# Study questions on a nanobody against UPF0102 protein BGO76_02070

Target, UPF0102 protein BGO76_02070 from unclassified Caedibacter: MQAERKGRWAERISRILLRLKGYQILATRYKTPVGEIDIIAKRRKILAIIEVKARSTQSLALESLGFSQQQRIQRAATWFLSKNPKLASLQVRFDIILVLPLRWNHLQNMWFIQNGD
Starting nanobody, numbered sequentially along the chain: QVQLVESGGGSVQAGGSLRLSCAASGNISNIDMYGWFRQAPGKEREGVAALITSDGSTYYADSVKGRFTVSLDNAKNTVYLQMNSLKPEDTALYYCAAYPNYLRVKKPTTPIKIYWGQGTQVTVSA

The predicted pose of the binder on its target:
């Protein structure tokens, strides 16, 4: 159960860090028929679609995000916006929060996923 | 631009069937997914069904699974929602949506554009 405990811990830490950065958390573990998103948050004009990764190193965390997962996250984000039309004017940003043993990194704008085509 | 026009709504008794249509026109080559949403008075808009254009995969909300079927006629660029075993709880304004493929976008900071139809009313009487 180490992976499950890491996942719960990482998501809790990520929500705290986002609130400290001034984000409003709109949803957590947002599930749709077409995919799911770990955290949806808003700050100013930005709607952040966030995947949380808890790994021992940054390279392992980044390697764990595959193309099919990116597609499902994108579809879930558009599903969310379909249900929340007041947010449609915001700029959507796809982020990763890396939770490492002794630190964390919030990697913004990670969706250069054109390479995942 | 993409234009979506829904049709096929109406009134029906519980247990009946209706088929909704959503005709898509314009620049539709970059559409990743079509979806059906519905909104009853005083309730939040909810997703009903989705169809992925690249492989034809379909997805459904739990409340309609086994009763509703989404399909796409590529020759007519028309998305259908076949609704069987209708219940009063299915009464709502039904909307078609089209979703561009954002993985092809080189400037990801632009707002996401979702194309919507005008909606078609479905009323199911007990």

Every structure and outcome described here is a model's prediction; none was measured in an experiment.

1. Position 111 lies in CDR3 of the starting design. What happens with p.Pro111Lys? The design is expected to be a stronger binder, and it becomes the parent. Pro111 touches the target's Ser89, whereas Lys111 packs against the target's Gln91. Nearby, binder Thr109 now packs on Val92 and Arg93, and the backbones of binder Thr110 and target Val92 share a hydrogen bond. Losing proline's rigidity may let this stretch settle better along the target.

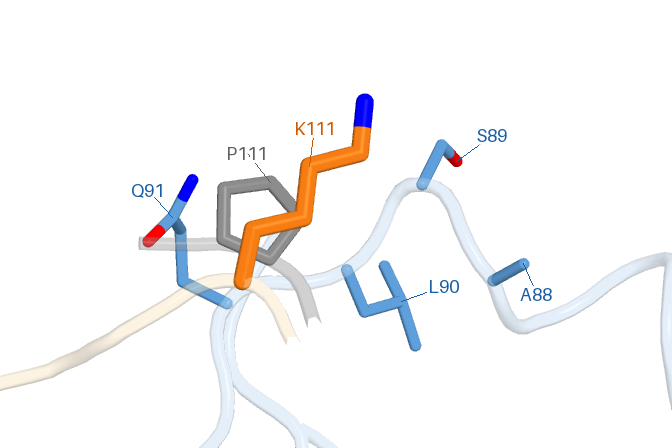
Close-up of p.Pro111Lys, with the old side chain in gray, the new one in orange and target residues Ala88, Ser89, Leu90 and Gln91 in blue. Here and below, any dashes link polar atoms that lie close in one sampled model; only those that persist from model to model count as bonds in the text.

2. In CDR1, how does the parent respond to p.Met33Leu? This design is expected to be a much weaker binder, so the parent stays. Met33 rests on the target's Val34 and Arg75. With Leu33 the model finds no binding arrangement it trusts, so the new contacts can't be read. Both side chains are greasy and similar in size, and the contacts alone don't explain so large a drop.

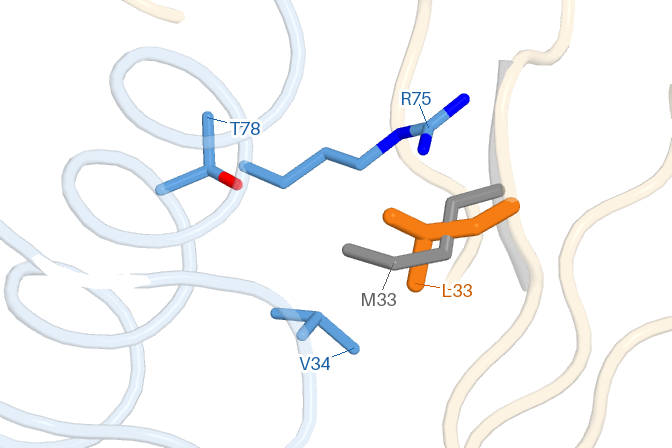
Close-up of p.Met33Leu with target residues Val34, Arg75 and Thr78.

3. What does p.Ile112Arg do near the end of CDR3? It is expected to make a much weaker binder, and the edit is dropped. Ile112 nestles against the target's Thr78, Leu81 and Val92, a largely nonpolar patch. No reliable placement is predicted for Arg112. A likely reason is that a long, charged side chain is poorly suited to greasy surroundings.

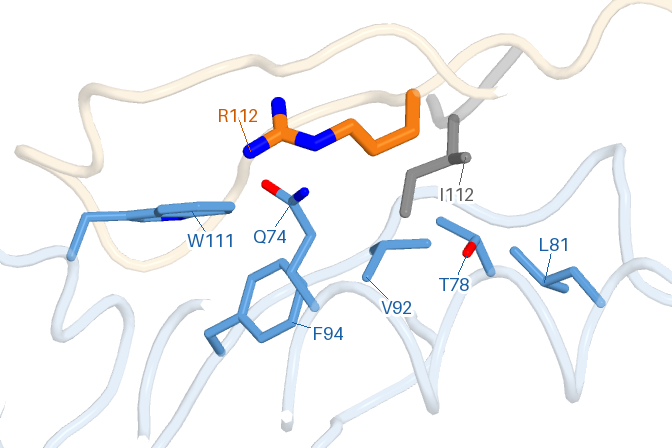
Close-up of p.Ile112Arg, laid onto the earlier design's pose, with target residues Gln74, Thr78, Leu81, Val92, Phe94 and Trp111.

4. Two CDR3 edits come together: p.Thr109Lys + p.Ile114Leu. Is the pair an improvement? No: the design is expected to be a weaker binder, and the parent is kept. Thr109 packs on the target's Val92 and Arg93, while Lys109 packs on Ile46 and Arg93. Leu114 keeps Ile114's contacts with Leu81 and Ser82. Placing a positive lysine beside the positive Arg93 may be unfavorable, though the two edits were not separated.

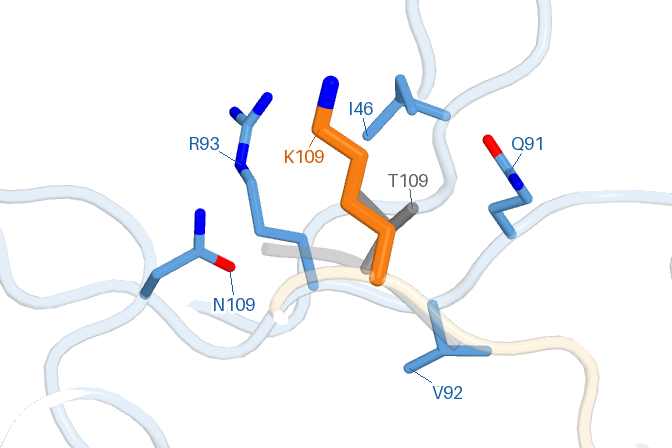
Close-up of p.Thr109Lys with target residues Ile46, Gln91, Val92, Arg93 and Asn109.

5. Next is p.Ile52Phe + p.Arg104Lys, one edit in CDR2 and one in CDR3. How does the design fare? It is expected to be a much weaker binder and is not carried forward. Ile52 packs on the target's Arg75, while Arg104 only grazes the target's Gln114. Neither replacement has a dependable predicted position. Since Arg104Lys keeps its charge, the bulkier Phe52 is the likelier problem, but this is not isolated.

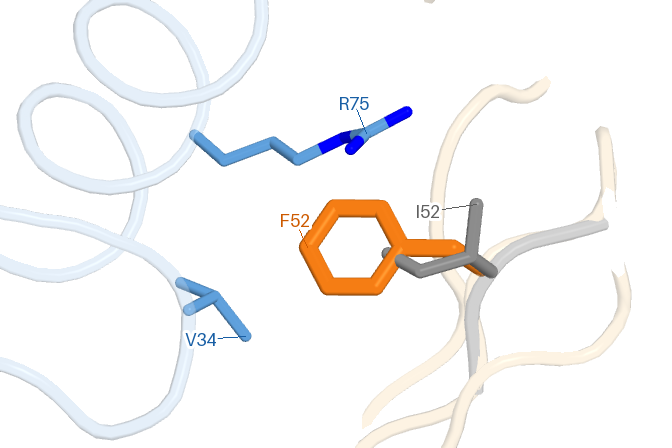
Close-up of p.Ile52Phe, laid onto the earlier design's pose, with target residues Val34 and Arg75.

6. What follows from p.Tyr59Glu + p.Ile114Leu, in CDR2 and CDR3? A much weaker binder is expected, and the parent remains. Tyr59 lies against the target's Pro33 and Val34; Ile114 touches Leu81 and Ser82. The model is unsure how the edited design sits, so both new sets of contacts are unknown. A charged glutamate probably suits the nonpolar Pro33 and Val34 badly, although the second edit may contribute.

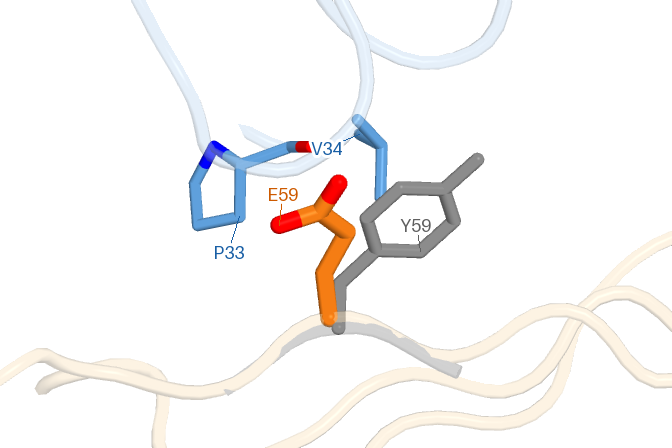
Close-up of p.Tyr59Glu, laid onto the earlier design's pose, with target residues Pro33 and Val34.

7. Could p.Met33Glu + p.Tyr59Phe, in CDR1 and CDR2, serve better? The design is expected to be a much weaker binder, and neither edit is kept. In the parent, Met33 packs on the target's Val34 and Arg75, and Tyr59 on Pro33 and Val34. The edited complex has no trustworthy pose. Glu33 might have attracted the positive Arg75, but a charge beside Val34 is probably unfavorable. The share due to Phe59, which lacks tyrosine's hydroxyl, is unknown.

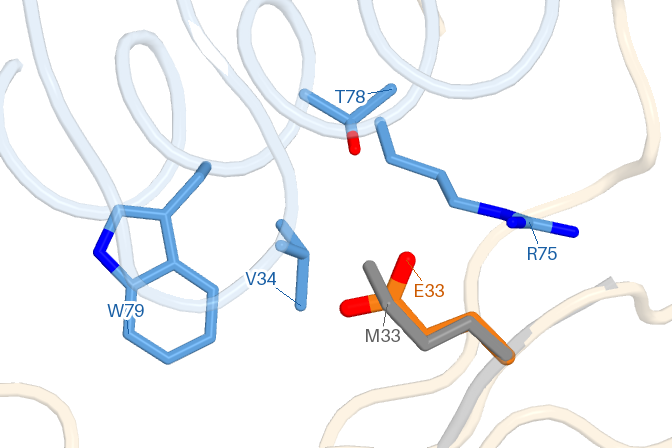
Close-up of p.Met33Glu, laid onto the earlier design's pose, with target residues Val34, Arg75, Thr78 and Trp79.

8. Three loops change at once in p.Met33Val + p.Ile52Trp + p.Asn101Leu. What is the result? Again the design is expected to be a much weaker binder, and the parent stands. Met33 packs on the target's Val34 and Arg75, Ile52 also packs on Arg75, and Asn101 makes only slight contact with Gln74. None of the replacements is placed with confidence. Val33 is smaller and Trp52 much larger than the original, so a poorer fit is plausible, but no single edit can be blamed.

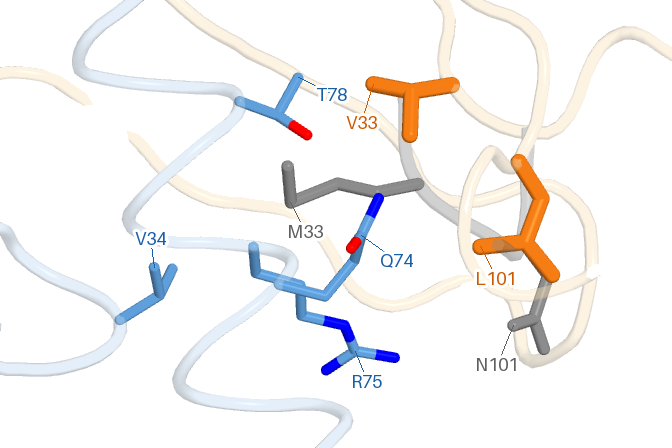
Close-up of p.Asn101Leu and p.Met33Val with target residues Val34, Gln74, Arg75 and Thr78.

9. What does p.Ala50Trp + p.Tyr102Thr bring, in CDR2 and CDR3? The design is expected to be a stronger binder, and both edits enter the parent. Ala50 only brushes the target's Val34 and Trp79; Trp50 packs firmly on Trp79, perhaps favored as one aromatic ring against another. Thr102 keeps the backbone hydrogen bond to Gln74 and adds another hydrogen bond and packing there. Binder Asp32 also gains a hydrogen bond to Gln74 and packs on Arg75, while Pro108 reaches Asn109. In exchange, Met33 loses Arg75, and Phe37 loses Trp79 and Ser82. The edits' separate effects are unknown.

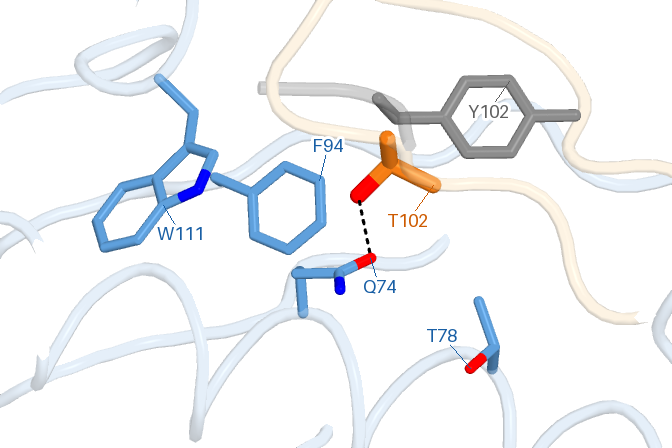
Close-up of p.Tyr102Thr with target residues Gln74, Thr78, Phe94 and Trp111.

10. Is p.Pro100Ser tolerated in CDR3? The design is expected to be a much weaker binder, and the parent is unchanged. Pro100 merely grazes the target's Gln74 and Thr78, and Ser100 has no reliable predicted pose. Such slight contacts don't explain the size of the drop. Proline may matter more by stiffening the loop than by touching the target.

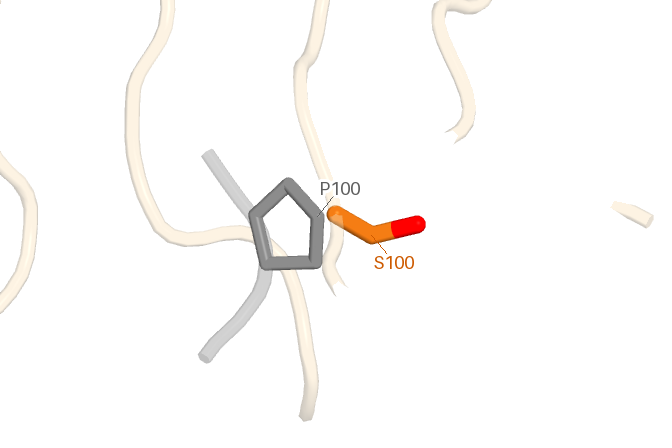
Close-up of p.Pro100Ser, where no target residue is close enough to be drawn.

11. How does p.Trp50Ile + p.Pro100Ile + p.Thr109Asn compare with the parent? It is expected to be a much weaker binder, so all three edits are left out. Trp50 packs on the target's Trp79, Pro100 grazes Gln74 and Thr78, and Thr109 packs on Gln91 and hydrogen-bonds to the target's Asn109. The new side chains cannot be placed with confidence. Losing the aromatic Trp50 may hurt, but so may losing Pro100, and the trio does not separate them.

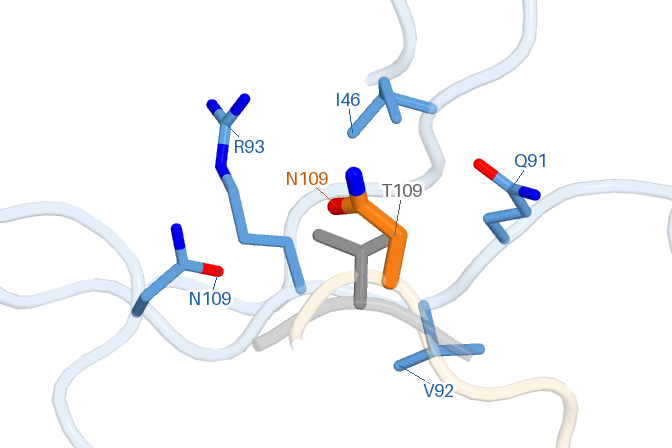
Close-up of p.Thr109Asn with target residues Ile46, Gln91, Val92, Arg93 and Asn109.

12. What does p.Tyr59Lys, a lone edit in CDR2, show? The design is expected to be a much weaker binder, and Tyr59 stays in the parent. Tyr59 covers the target's Pro33 and Val34, but the model offers no convincing pose with Lys59. The likely reason is that a charged, non-aromatic chain is a poor partner for these two nonpolar residues.

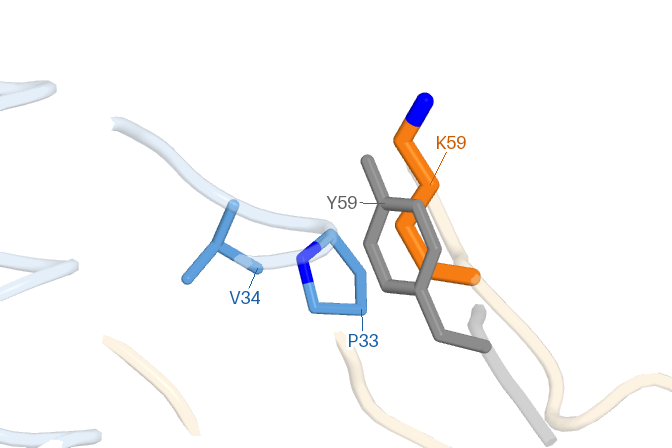
Close-up of p.Tyr59Lys with target residues Pro33 and Val34.

13. What changes with p.Thr53Val + p.Lys107Gln + p.Thr110Phe, one edit in CDR2 and two in CDR3? The design is expected to be a stronger binder and becomes the parent. Position 53 has no steady target contact before or after, and position 107 only skims the target's Phe112 in both. Phe110 keeps the backbone pairing with Val92, adds a backbone hydrogen bond to Gln91 and packs on Phe94. Ile112 also packs on Thr78, though Thr109 loses its hydrogen bond to Asn109. Aromatic packing on Phe94 is a plausible source of the gain, but the edits were not tested apart.

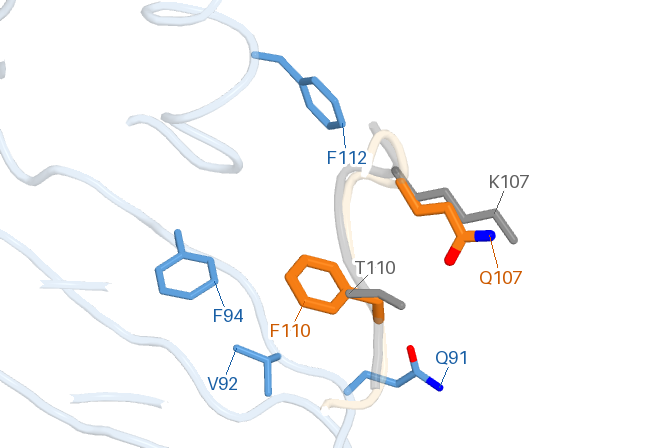
Close-up of p.Thr110Phe and p.Lys107Gln with target residues Gln91, Val92, Phe94 and Phe112.

14. Does p.Tyr59Val + p.Pro108Tyr + p.Phe110Tyr, spread over CDR2 and CDR3, help? The design is expected to be a weaker binder, and the parent holds. Val59 keeps Pro33 but loses the target's Val34. Tyr108 gives up Phe112, keeps Asn109, and gains packing on Arg93 and Gln108 plus a hydrogen bond to Gln108. Tyr110 retains Val92 and Phe94 but loses the backbone bond to Gln91. Lys111 moves from Ser89 to Gln91. The smaller Val59 may cover too little surface, though the edits are not separated.

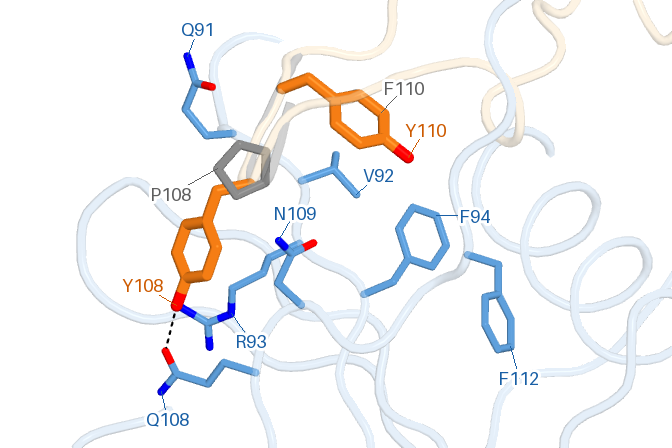
Close-up of p.Phe110Tyr and p.Pro108Tyr with target residues Gln91, Val92, Arg93, Phe94, Gln108, Asn109 and Phe112.

15. How does p.Ile52Leu in CDR2 compare? The two designs are expected to bind about equally well, and the parent keeps Ile52. Ile52 packs on the target's Arg75; Leu52 packs on Arg75 and Val34. Binder Met33 also reaches Trp79, and Ser54 hydrogen-bonds to Arg75. The near-tie probably reflects how alike the two side chains are in size and greasiness; the extra contacts bring no predicted gain.

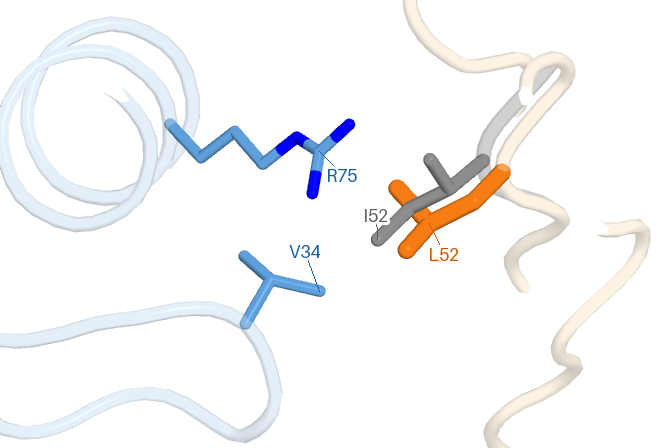
Close-up of p.Ile52Leu with target residues Val34 and Arg75.

16. What comes of p.Tyr99Leu + p.Pro108Ile + p.Ile114Tyr, all in CDR3? The design is expected to be a much weaker binder, and the parent is retained. Tyr99 packs on the target's Thr78 and Ser82 and hydrogen-bonds to Ser82; Pro108 packs on Asn109 and Phe112; Ile114 packs on Thr78 and Ser82. The edited design has no secure pose. Leu99 has no polar group to replace tyrosine's hydrogen bond, which may matter, but the other edits could be responsible too.

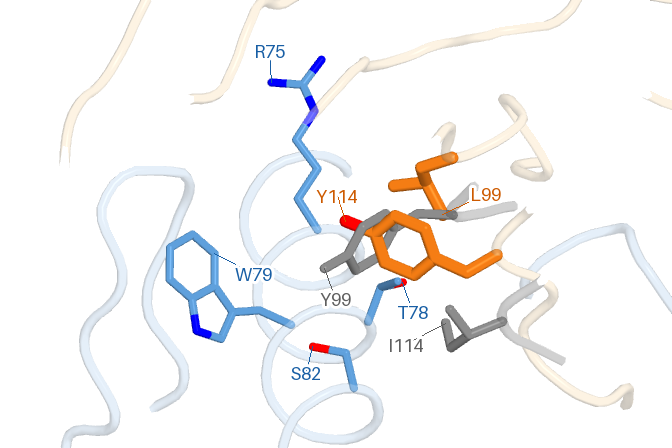
Close-up of p.Tyr99Leu and p.Ile114Tyr with target residues Arg75, Thr78, Trp79 and Ser82.

17. Does p.Val105Leu in CDR3 make a difference? The design is expected to be a weaker binder, and Val105 remains. Neither side chain has a steady target contact. The only listed shift is binder Lys111 moving from the target's Ser89 to Gln91, which doesn't clearly explain the result. The larger leucine may disturb the loop itself.

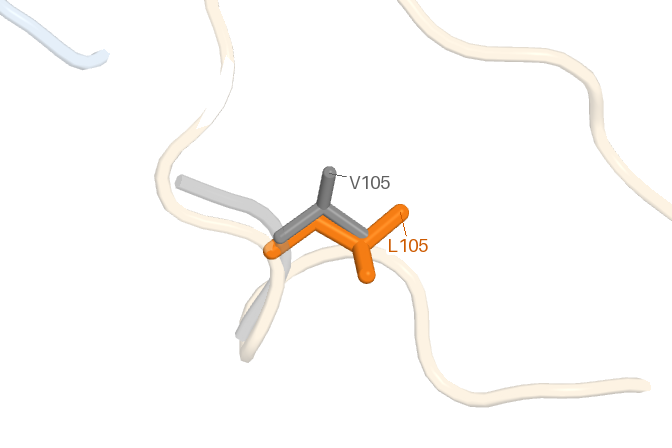
Close-up of p.Val105Leu, where no target residue is close enough to be drawn.

18. What happens with p.Tyr59His + p.Phe110Trp, in CDR2 and CDR3? The design is expected to be a much weaker binder, and neither edit is adopted. Tyr59 packs on the target's Pro33 and Val34. Phe110 packs on Phe94, with backbone hydrogen bonds to Gln91 and Val92. No firm pose emerges for the replacements. His59 is more polar and Trp110 bulkier than the original, so either could fit less well.

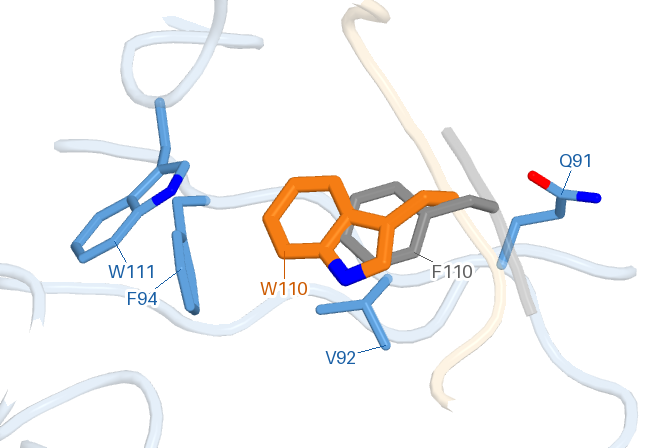
Close-up of p.Phe110Trp with target residues Gln91, Val92, Phe94 and Trp111.

The best design overall is the parent set in paragraph 13. It carries p.Ala50Trp + p.Tyr102Thr + p.Thr53Val + p.Lys107Gln + p.Thr110Phe + p.Pro111Lys and is expected to be a far stronger binder than the starting design.

Best design: QVQLVESGGGSVQAGGSLRLSCAASGNISNIDMYGWFRQAPGKEREGVAWLIVSDGSTYYADSVKGRFTVSLDNAKNTVYLQMNSLKPEDTALYYCAAYPNTLRVKQPTFKIKIYWGQGTQVTVSA

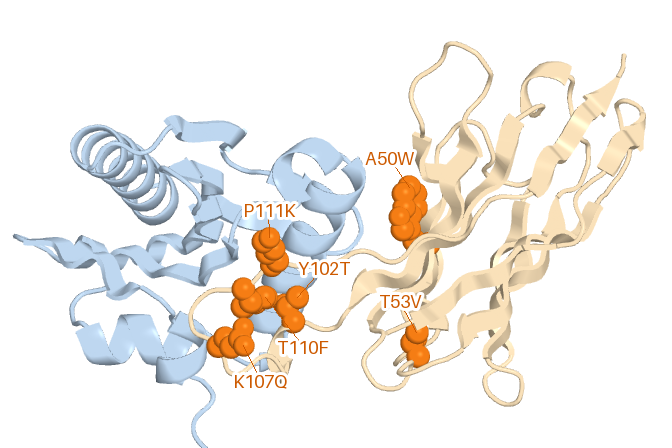
The whole final complex, with the target in pale blue, the binder in pale orange and the side chains that differ from the start as orange spheres.

What does this target want from a binder? The predictions favor a mostly nonpolar and aromatic surface with a few well-placed polar contacts. At position 59, tyrosine over Pro33 and Val34 is favored: lysine alone is predicted to be much worse, and every other replacement came in a weaker combination. Met33 is favored over leucine. Position 52 accepts isoleucine or leucine, while phenylalanine and tryptophan appeared only in much weaker combinations. Ile112 suits its nonpolar pocket, and arginine there is best avoided.

Trp50 against Trp79, Thr102 at Gln74 and Phe110 against Phe94 all belong to favored designs, though their individual shares are unproven. Lys111 is favored over proline. Pro100 and Val105 are worth keeping despite having little or no target contact. Asp32, which pairs with the oppositely charged Arg75, and Leu103, which packs on Phe67, Gln71 and their neighbors, also carry the modelled interface, but neither was varied.